# Reading a nanobody interface on a MarR family regulator

The surface our nanobody covers is a patchwork of helix, strand and loop, with charged side chains set among polar and hydrophobic ones. It belongs to a MarR family DNA-binding transcriptional regulator from Anaerovirgula multivorans, and the sequence shown may be just one domain of that protein.

Target sequence: MNLPKKPIRNLRLYIVVKAFYPCSIISFTPKTGIITGKYLKFKKIFKISIDTSLISNYNENMKTNTIISLISTIRERAHKFIMREMKERNIKGLVTSHGDILVALFKEQVLTMKDIANRIEKDKSTVTALVDKLIDIGYIKKEKDPSDNRVILVMLTEEGKKLQSNFEEISNALLSTVYKGFSEGEKEILIKSLNKIKENF

Starting nanobody (VHH): QVQLVESGGGLVQPGRSLRLSCAASGYPYGFNYMAWYRQAPGKQRELVASILGSGRINYADSVKGRFTISRDNGKNTVYLQMNSLKPEDTAVYYCNVAVNDYWGQGTQVTVSS

A model of the two together, with the target as the first chain:
């Protein structure tokens, strides 16, 4: 590999070189801050002071690069939490998205199929399958809007209404777990930041 | 316990206007579906207008262009502005929330000379 003719002057350049030339032979001497290479030999030995500002900025960028992985892990752990809480209450045969529909109906009583799709952010065919399962179990029902037969209204049955306290307990337990150690101000900042990310897509 | 309090009914001349209100209380959340029905003597109760929290509105054909349904989510209240009233609009008007789950006691609207 042809290294630059001079020692790499800082850690930032070392990392850039490794990222673009993975088969390059580059060495970093942490004690002296000297970067040397074999291909483009730096014939001049530079005693380079590591710029701590560059290292600090690079480390901060590395931490923020985990944002999508963090969101995915949180989502997975929240799903497992909800499934465990449902199982403990003998609520069987459902996935967390069924629970999301039920919670929305406990809050709003009546939703269109479009409202459900938007609320749980699923496509129409997925919503249809989730709703059909809840109908088969007997927790929800459909009725056509009397003034527009193209609109289907979804609502709870009497059996579905009986689940409200269970799902309220599950929702409260989840939120308590999510916000453990948060101040009210931190919650507001977190929600604003997450919404800003959501709006970028 | 859910309570629906209707107001705004009365006797008016043809061509005049009335505004009905229905305040809902006693549910820990607001109501998404809110509607007005009416029942004339000897007739079946019929939908007049409905409104969802999303803003989706439906009207019976007999009232389109004359009646306007609206809601104030902060007060959990639904309104019916009834313009250009006709004798055929004479009925008891009922507030309904949560699609047939809860009904008000009704308010009389009479349109006559």
């Amino acid at each position: 590999m042809n290294l630059p003719k001079k020692p790499i002057r800082n850690l930032r350049l070392y990392i850039v070189v490794k990222a673009f030339y993975p088969c390059s032979i580059i060495s970093f001497t942490p004690k002296t801050g000297i970067i040397t290479g074999k291909y483009l030999k730096f014939k001049k030995i530079f005693k380079i002071s590591i710029d701590t500002s560059l290292i600090s900025n690079y480390n901060e960028n590395m931490k923020t690069n985990t944002i999508i992985s963090l969101i995915s892990t949180i989502r997975e752990r929240a799903h497992k939490f909800i499934m465990r809480e449902m199982k403990e209450r003998n609520i069987k045969g459902l996935v967390t998205s069924h629970g999301d529909i039920l919670v929305a109906l406990f809050k709003e009583q009546v939703l269109t199929m479009k409202d459900i799709a938007n609320r749980i952010e699923k496509d129409k065919s997925t919503v249809t399958a989730l709703v059909d399962k809840l109908i088969d179990i007997g927790y929800i029902k459909k009725e056509k809007d009397p003034s527009d037969n193209r609109v289907i209204l979804v609502m709870l049955t009497e059996e579905g209404k009986k689940l409200q306290s269970n799902f309220e307990e599950i929702s409260n337990a989840l939120l308590s777990t999510v916000y453990k150690g948060f101040s009210e101000g931190e919650k507001e900042i977190l929600i604003k930041s997450l919404n800003k990310i959501k709006e970028n897509f | 316990q859910v309570q629906l309090v209707e107001s705004g009914g009365g006797l008016v001349q043809p061509g005049r206007s009335l505004r009905l209100s229905c305040a809902a209380s006693g549910y820990p959340y607001g109501f998404n579906y809110m509607a007005w029905y009416r029942q004339a003597p000897g007739k079946q109760r019929e939908l007049v207008a409905s409104i969802l929290g999303s803003g989706r509105i439906n009207y019976a054909d007999s009232v389109k262009g004359r009646f306007t349904i609206s809601r104030d989510n902060g007060k959990n209240t639904v309104y019916l502005q009834m313009n250009s009233l006709k004798p055929e609009d004479t009925a008891v008007y009922y507030c309904n929330v949560a699609v047939n789950d809860y009904w008000g006691q009704g308010t009389q609207v009479t349109v006559s000379s």

Residues are numbered sequentially along each chain, not by an antibody scheme. Every structure and binding effect here is computed rather than measured, and may be mistaken. Each mutant alters the nanobody and is compared with the parent sequence, meaning the best design so far.

## 1. p.Gly30Ser + p.Asn32Gln

The starting nanobody has no reliable modelled pose, so we cannot say what its CDR1 residues Gly30 and Asn32 touch. What happens if both grow, to serine and glutamine?

Prediction: The pair is predicted to weaken binding. The pose stays uncertain, and we cannot separate the two effects.

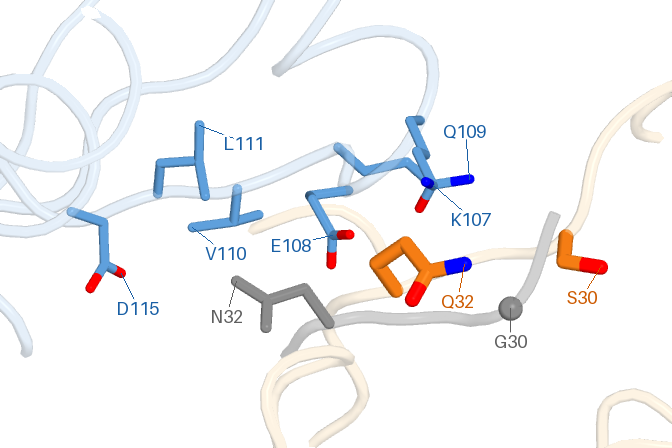
The p.Gly30Ser + p.Asn32Gln sites near target Lys107 to Leu111 and Asp115, with old side chains gray, new ones orange and target residues blue. Only one of the repeated predictions is pictured each time, with dashes for its possible hydrogen bonds; the description keeps to bonds found in a majority of the models.

## 2. p.Ala98Met

Ala98, in CDR3, likewise has no assignable partner. How does a long, flexible hydrophobic side chain fare here?

Prediction: The mutant scores below the parent sequence. With neither pose settled, there are no contacts to explain why.

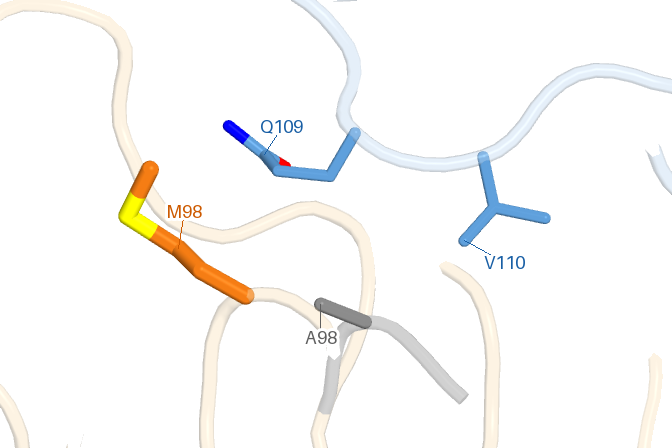
A close-up of p.Ala98Met with target Gln109 and Val110.

## 3. p.Ser50Lys + p.Asp101Glu

The contacts of Ser50 in CDR2 and Asp101 in CDR3 are also unknown. What follows from adding a positive charge at one and lengthening the acid at the other?

Prediction: Predicted affinity decreases. No dependable pose emerges, and either mutation could be responsible.

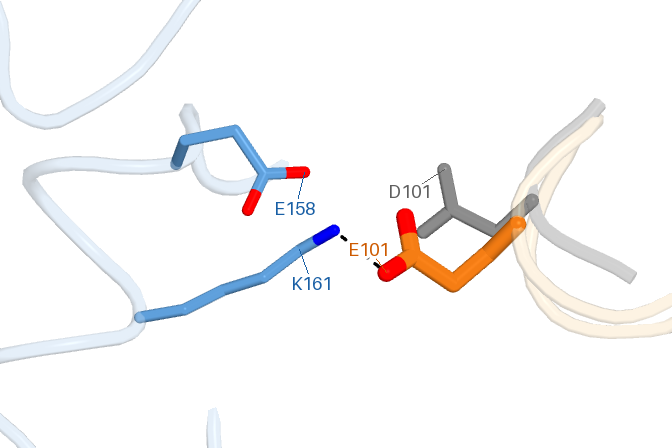
The p.Asp101Glu site with target Glu158 and Lys161.

## 4. p.Pro28Ser

Pro28 restricts the CDR1 backbone, though we cannot yet place it against the target. What does a more flexible serine do?

Prediction: It is predicted to be harmful. The pose remains unresolved, so a loss of loop stiffness is only a guess.

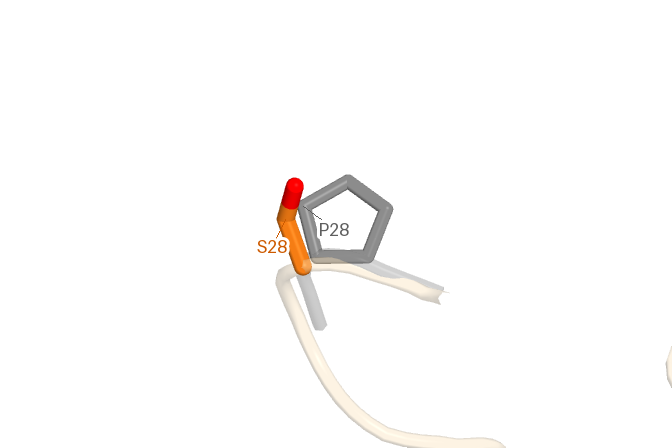
The p.Pro28Ser site, with no target residue near enough to draw.

## 5. p.Gly30Pro

Gly30, still without known contacts, gives CDR1 great freedom. What if the most constrained residue replaces it?

Prediction: Proline is predicted to strengthen binding, and it is carried forward. A credible pose appears, with the Pro30 backbone hydrogen bonded to target Gln109. The ring probably holds the loop in a shape suited to this surface.

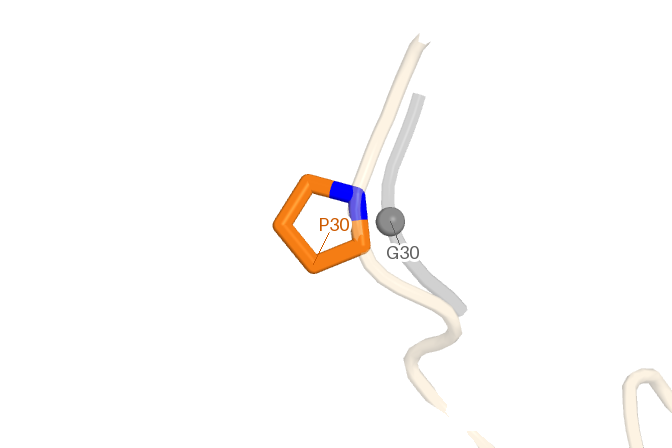
The p.Gly30Pro site, with no target residue close enough to show.

## 6. p.Ser50Gln + p.Asp101Glu

Nanobody Ser50 makes no lasting contact, while Asp101 forms a salt bridge with target Lys161 and lies near the like-charged Glu158. What does extra length at both positions bring?

Prediction: Predicted affinity increases, and both mutations join the parent sequence. Gln50 hydrogen bonds to target Asp145 and Ser147. Glu101 bridges target Lys141 as well as Lys161 and rests on Met155, though Glu158 is still close.

Nearby, nanobody Tyr29, Asn32 and Val99 gain contacts with target Phe106, Gln109 and Pro146 respectively, while nanobody Arg56, Asn58 and Ala98 each lose one. Longer reach plausibly helps, but neither mutation earns the credit alone. Glu101 also appeared in mutant 3, with lysine at 50 and a different parent.

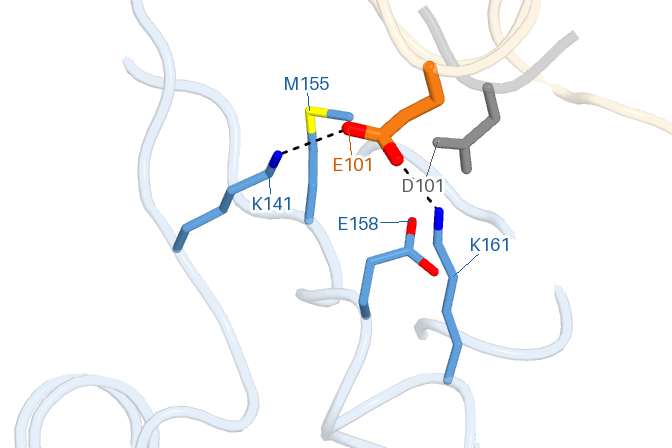
The p.Asp101Glu site among target Lys141, Met155, Glu158 and Lys161.

## 7. p.Ala98Met

Nanobody Ala98 now just grazes target Gln109, Val110 and Met155. How does methionine do in this setting?

Prediction: It is predicted to be harmless but no real gain, so alanine stays. Met98 packs against target Gln109, Met155 and Lys161. Confining a flexible side chain may cost about as much as those contacts return.

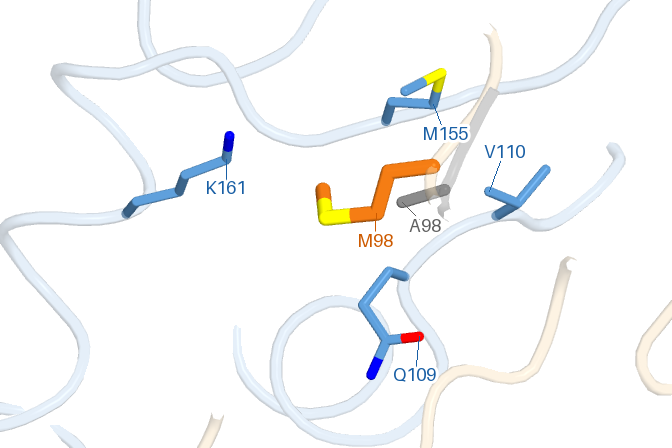
A view of p.Ala98Met with target Gln109, Val110, Met155 and Lys161.

## 8. p.Pro28Ser

In the current pose, nanobody Pro28 only brushes target Gln164. What does exchanging it for serine mean now?

Prediction: The mutation is predicted to impair binding severely. Ser28 has no steady partner. So faint a lost contact hardly explains the drop, which suggests that proline shapes CDR1.

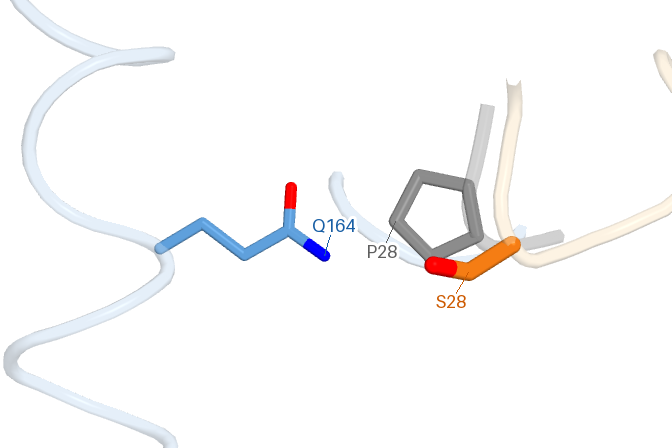
The p.Pro28Ser site beside target Gln164.

## 9. p.Ser54Val

Ser54, in CDR2, has no persistent contact with the target. What comes of a branched hydrophobic residue there?

Prediction: The mutant scores above the parent sequence and replaces it. Val54 makes no steady contact either, but nanobody Gln50 now packs against target Ser147, and nanobody Leu52 against target Val110. The effect seems indirect, perhaps through the shape of CDR2.

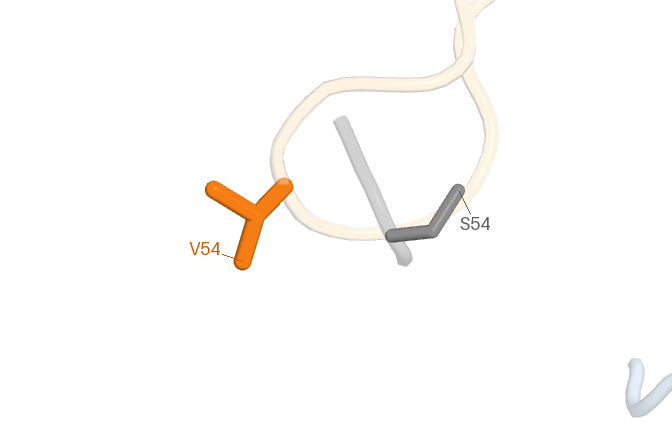
The p.Ser54Val site, with no target residue within drawing range.

## 10. p.Pro30Asn + p.Arg56Phe

The backbone of nanobody Pro30 bonds to target Gln109, and Arg56 in CDR2 forms a salt bridge with target Asp115. What if they become an amide and an aromatic ring?

Prediction: Together they are predicted to weaken binding. Asn30 keeps the backbone bond, but Phe56 cannot form the salt bridge and merely skims target Asp145. Nanobody Asn32 loses its bond to the target Gln109 backbone, while nanobody Tyr27 gains one to the target Phe106 backbone. The lost charge pair, a looser CDR1, or both could be the cause.

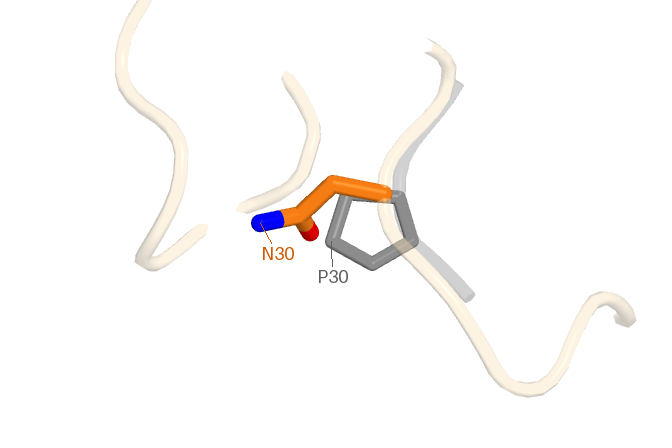
The p.Pro30Asn site, with no target residue close enough to appear.

## 11. p.Tyr29Arg + p.Asn32Arg

Nanobody Tyr29 lies against target Phe106 and Lys107. Asn32 packs on target Glu108 and hydrogen bonds with Gln109 and Val110, reaching the backbone of both. How do two arginines compare?

Prediction: This mutant scores below its parent. Arg32 gains a salt bridge with target Glu108 but gives up the bonds to the target backbone, and Arg29 makes only glancing contacts. Nanobody Tyr27 and Phe31 stop packing on target Gln109. Despite some new contacts elsewhere, the added charge pair apparently cannot make up for a poorer fit.

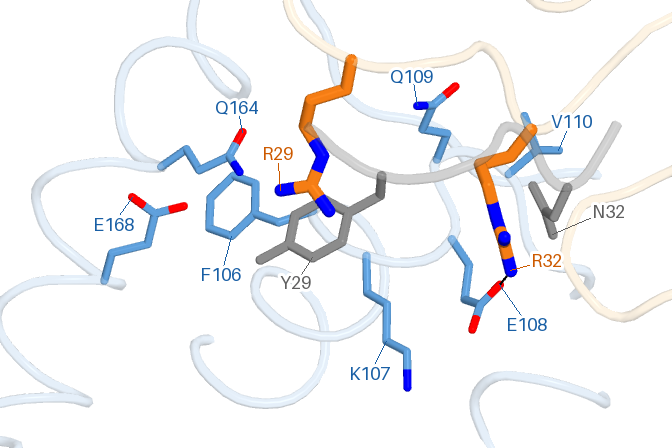
The p.Tyr29Arg + p.Asn32Arg sites with target Phe106 to Val110, Gln164 and Glu168.

## 12. p.Ala98Met

With Val54 in the nanobody, Ala98 still sits lightly against target Gln109, Val110 and Met155. Does methionine behave any differently?

Prediction: Predicted affinity is essentially unchanged, and alanine is kept. Met98 packs on target Gln109 while nanobody Phe31 ceases to, so one contact may simply replace another.

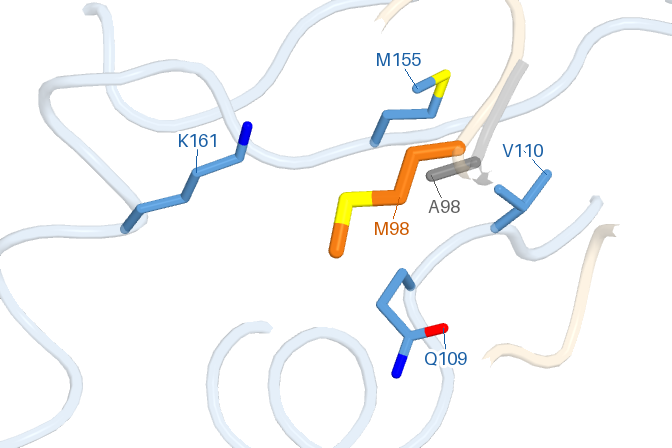
The p.Ala98Met site near target Gln109, Val110, Met155 and Lys161.

## 13. p.Tyr29Phe + p.Val99Asp

Nanobody Tyr29 covers target Phe106 and Lys107, and Val99 in CDR3 nestles against target Val110, Pro146 and Met155. What if the first sheds its hydroxyl and the second becomes an acid?

Prediction: Predicted affinity decreases sharply, and no reliable pose remains. Burying a charge among hydrophobic residues is the likelier cause, although the phenylalanine is not tested separately.

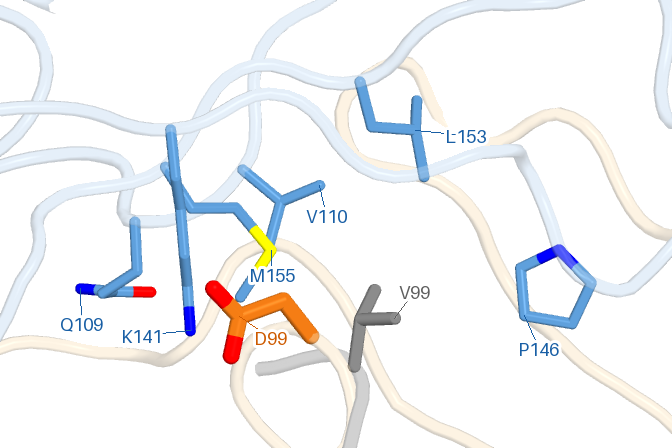
The p.Val99Asp mutation laid onto the parent's pose, with target Val110, Pro146, Leu153 and Met155 among the residues drawn.

## 14. p.Pro28Ser

Nanobody Pro28 still has only its faint contact with target Gln164. How does serine fare in the parent that carries Val54?

Prediction: It is predicted to be very harmful. Ser28 holds no steady contact, and nanobody Pro30 and Asn32 each lose a hydrogen bond to target Gln109. Nanobody Glu101 slips off target Met155, while nanobody Tyr27 gains a bond to the target Phe106 backbone. These scattered changes support the idea that Pro28 positions its neighbors.

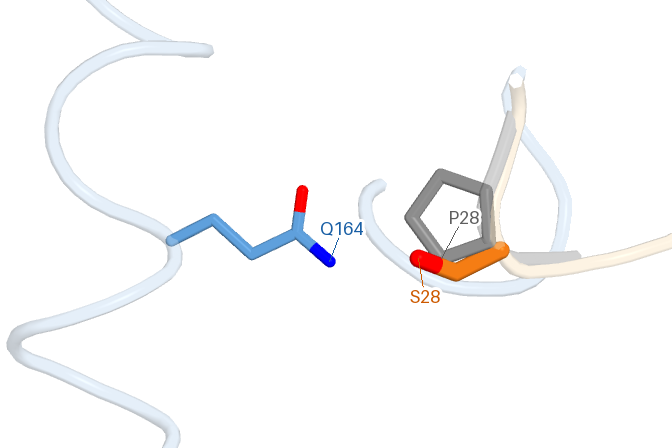
A close-up of p.Pro28Ser with target Gln164.

## 15. p.Gln50His

Nanobody Gln50 hydrogen bonds to target Asp145 and Ser147 and packs against the latter. How does histidine, another polar residue, compare?

Prediction: Histidine is predicted to impair binding. It retains only the hydrogen bond to target Ser147. Glutamine's flexible amide probably reaches both partners in a way that neither a rigid ring nor the original short serine can.

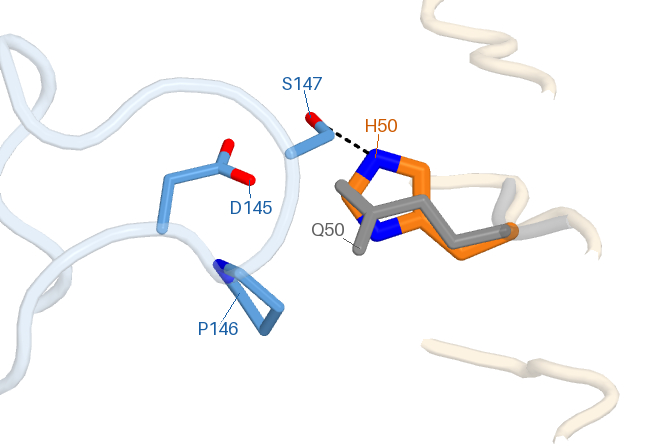
The p.Gln50His site facing target Asp145, Pro146 and Ser147.

## 16. p.Tyr29Trp

We return to nanobody Tyr29, packed against target Phe106 and Lys107. What does a larger aromatic ring do?

Prediction: The mutant scores far below the parent sequence. Trp29 only grazes target Phe106, Lys107, Gln164 and Glu168. Nanobody Pro30 loses its bond to target Gln109, and nanobody Glu101 its packing on target Met155. The site seems to fit tyrosine closely, since arginine also sits loosely there.

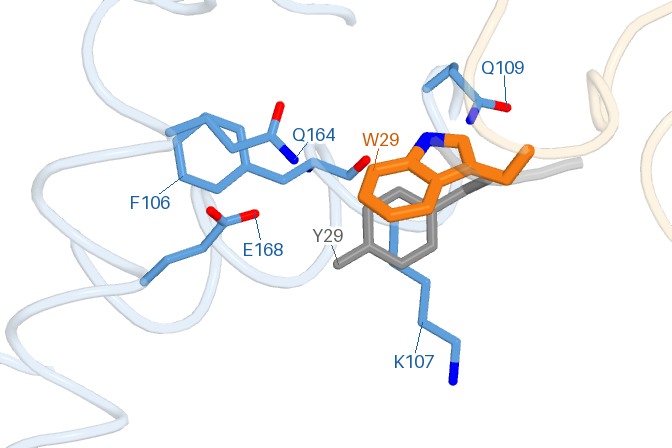
The p.Tyr29Trp site with target Phe106, Lys107, Gln109, Gln164 and Glu168.

## 17. p.Glu101Met

Nanobody Glu101 pairs with target Lys141 and Lys161 and packs on Met155, but sits close to the acidic Glu158. What is the balance if a neutral residue of similar length replaces it?

Prediction: Methionine is predicted to weaken binding greatly. Met101 packs on target Lys161, but both salt bridges vanish. Nanobody Val99 also leaves target Pro146, though nanobody Tyr27 and Ala98 each gain a contact. Attraction to the two lysines appears to outweigh repulsion from the one acid.

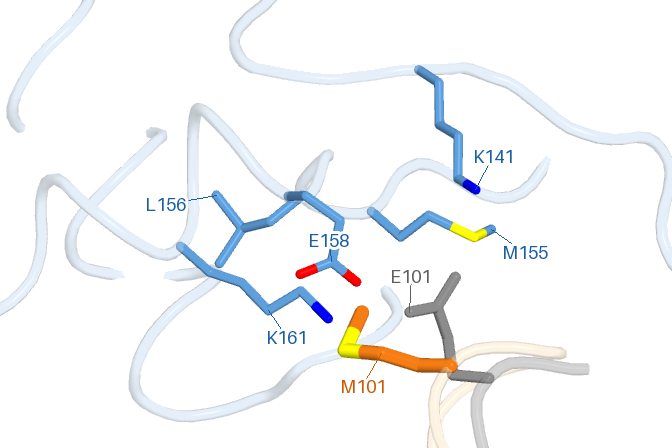
The p.Glu101Met site among target Lys141, Met155, Leu156, Glu158 and Lys161.

## 18. p.Asn58Asp

Asn58, in CDR2, hydrogen bonds to and packs against target Ser147. What changes with an acid of nearly the same shape?

Prediction: Predicted affinity decreases steeply. Asp58 keeps both contacts but brings a negative charge close to target Asp145. Nanobody Gln50 loses its packing on target Ser147, and nanobody Asn32 its bond to the target Gln109 backbone. Repulsion is the likely cause, since this acid gains no compensating salt bridge.

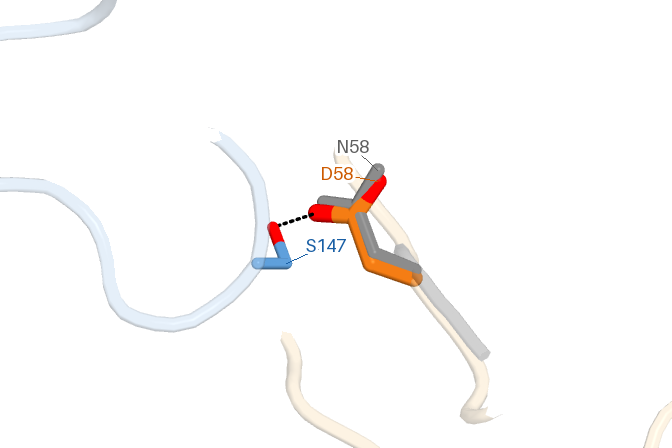
The p.Asn58Asp site beside target Ser147.

## What this target asks of a binder

The best design is mutant 9, which carries p.Gly30Pro + p.Ser50Gln + p.Ser54Val + p.Asp101Glu. Its predicted binding is far better than that of the start, although confidence in the modelled interface is only moderate.

Final nanobody: QVQLVESGGGLVQPGRSLRLSCAASGYPYPFNYMAWYRQAPGKQRELVAQILGVGRINYADSVKGRFTISRDNGKNTVYLQMNSLKPEDTAVYYCNVAVNEYWGQGTQVTVSS

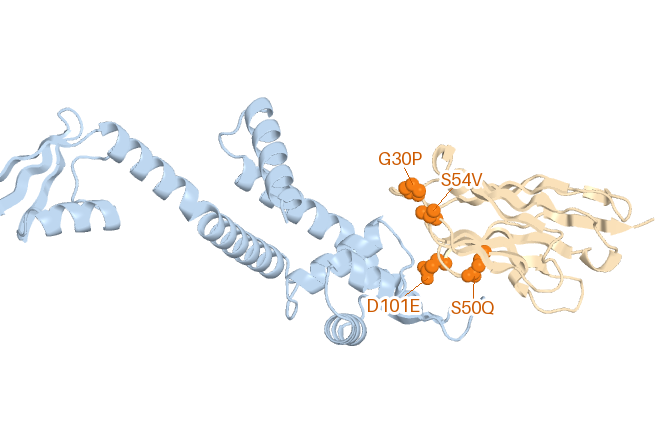
The whole final complex, with the target pale blue, the nanobody pale orange and the side chains that differ from the start as orange spheres.

Along target Phe106 to Val110, the predictions favor a stiff CDR1. That means prolines at nanobody positions 28 and 30, tyrosine at 29 for packing, and a compact asparagine at 32 to bond with the target backbone. Nanobody Tyr27, Phe31 and Tyr33 add packing on target Gln109 and Val110.

At target Asp145 to Ser147, they favor neutral amides, nanobody Gln50 and Asn58, with framework Leu47 packed alongside. Nanobody Arg56 supplies a positive partner for target Asp115, though it is never varied alone, and nanobody Val54 seems to help indirectly.

In CDR3, they favor hydrophobic Val99 against target Val110, Pro146 and Met155. They also favor a long acid, Glu101, between target Lys141 and Lys161, with nanobody Tyr102 hydrogen bonding to the latter. Alanine suffices at nanobody position 98.

The predictions argue against loosening CDR1, enlarging nanobody Tyr29, putting histidine at 50, placing an acid at 58 or probably 99, and removing the charge at 101.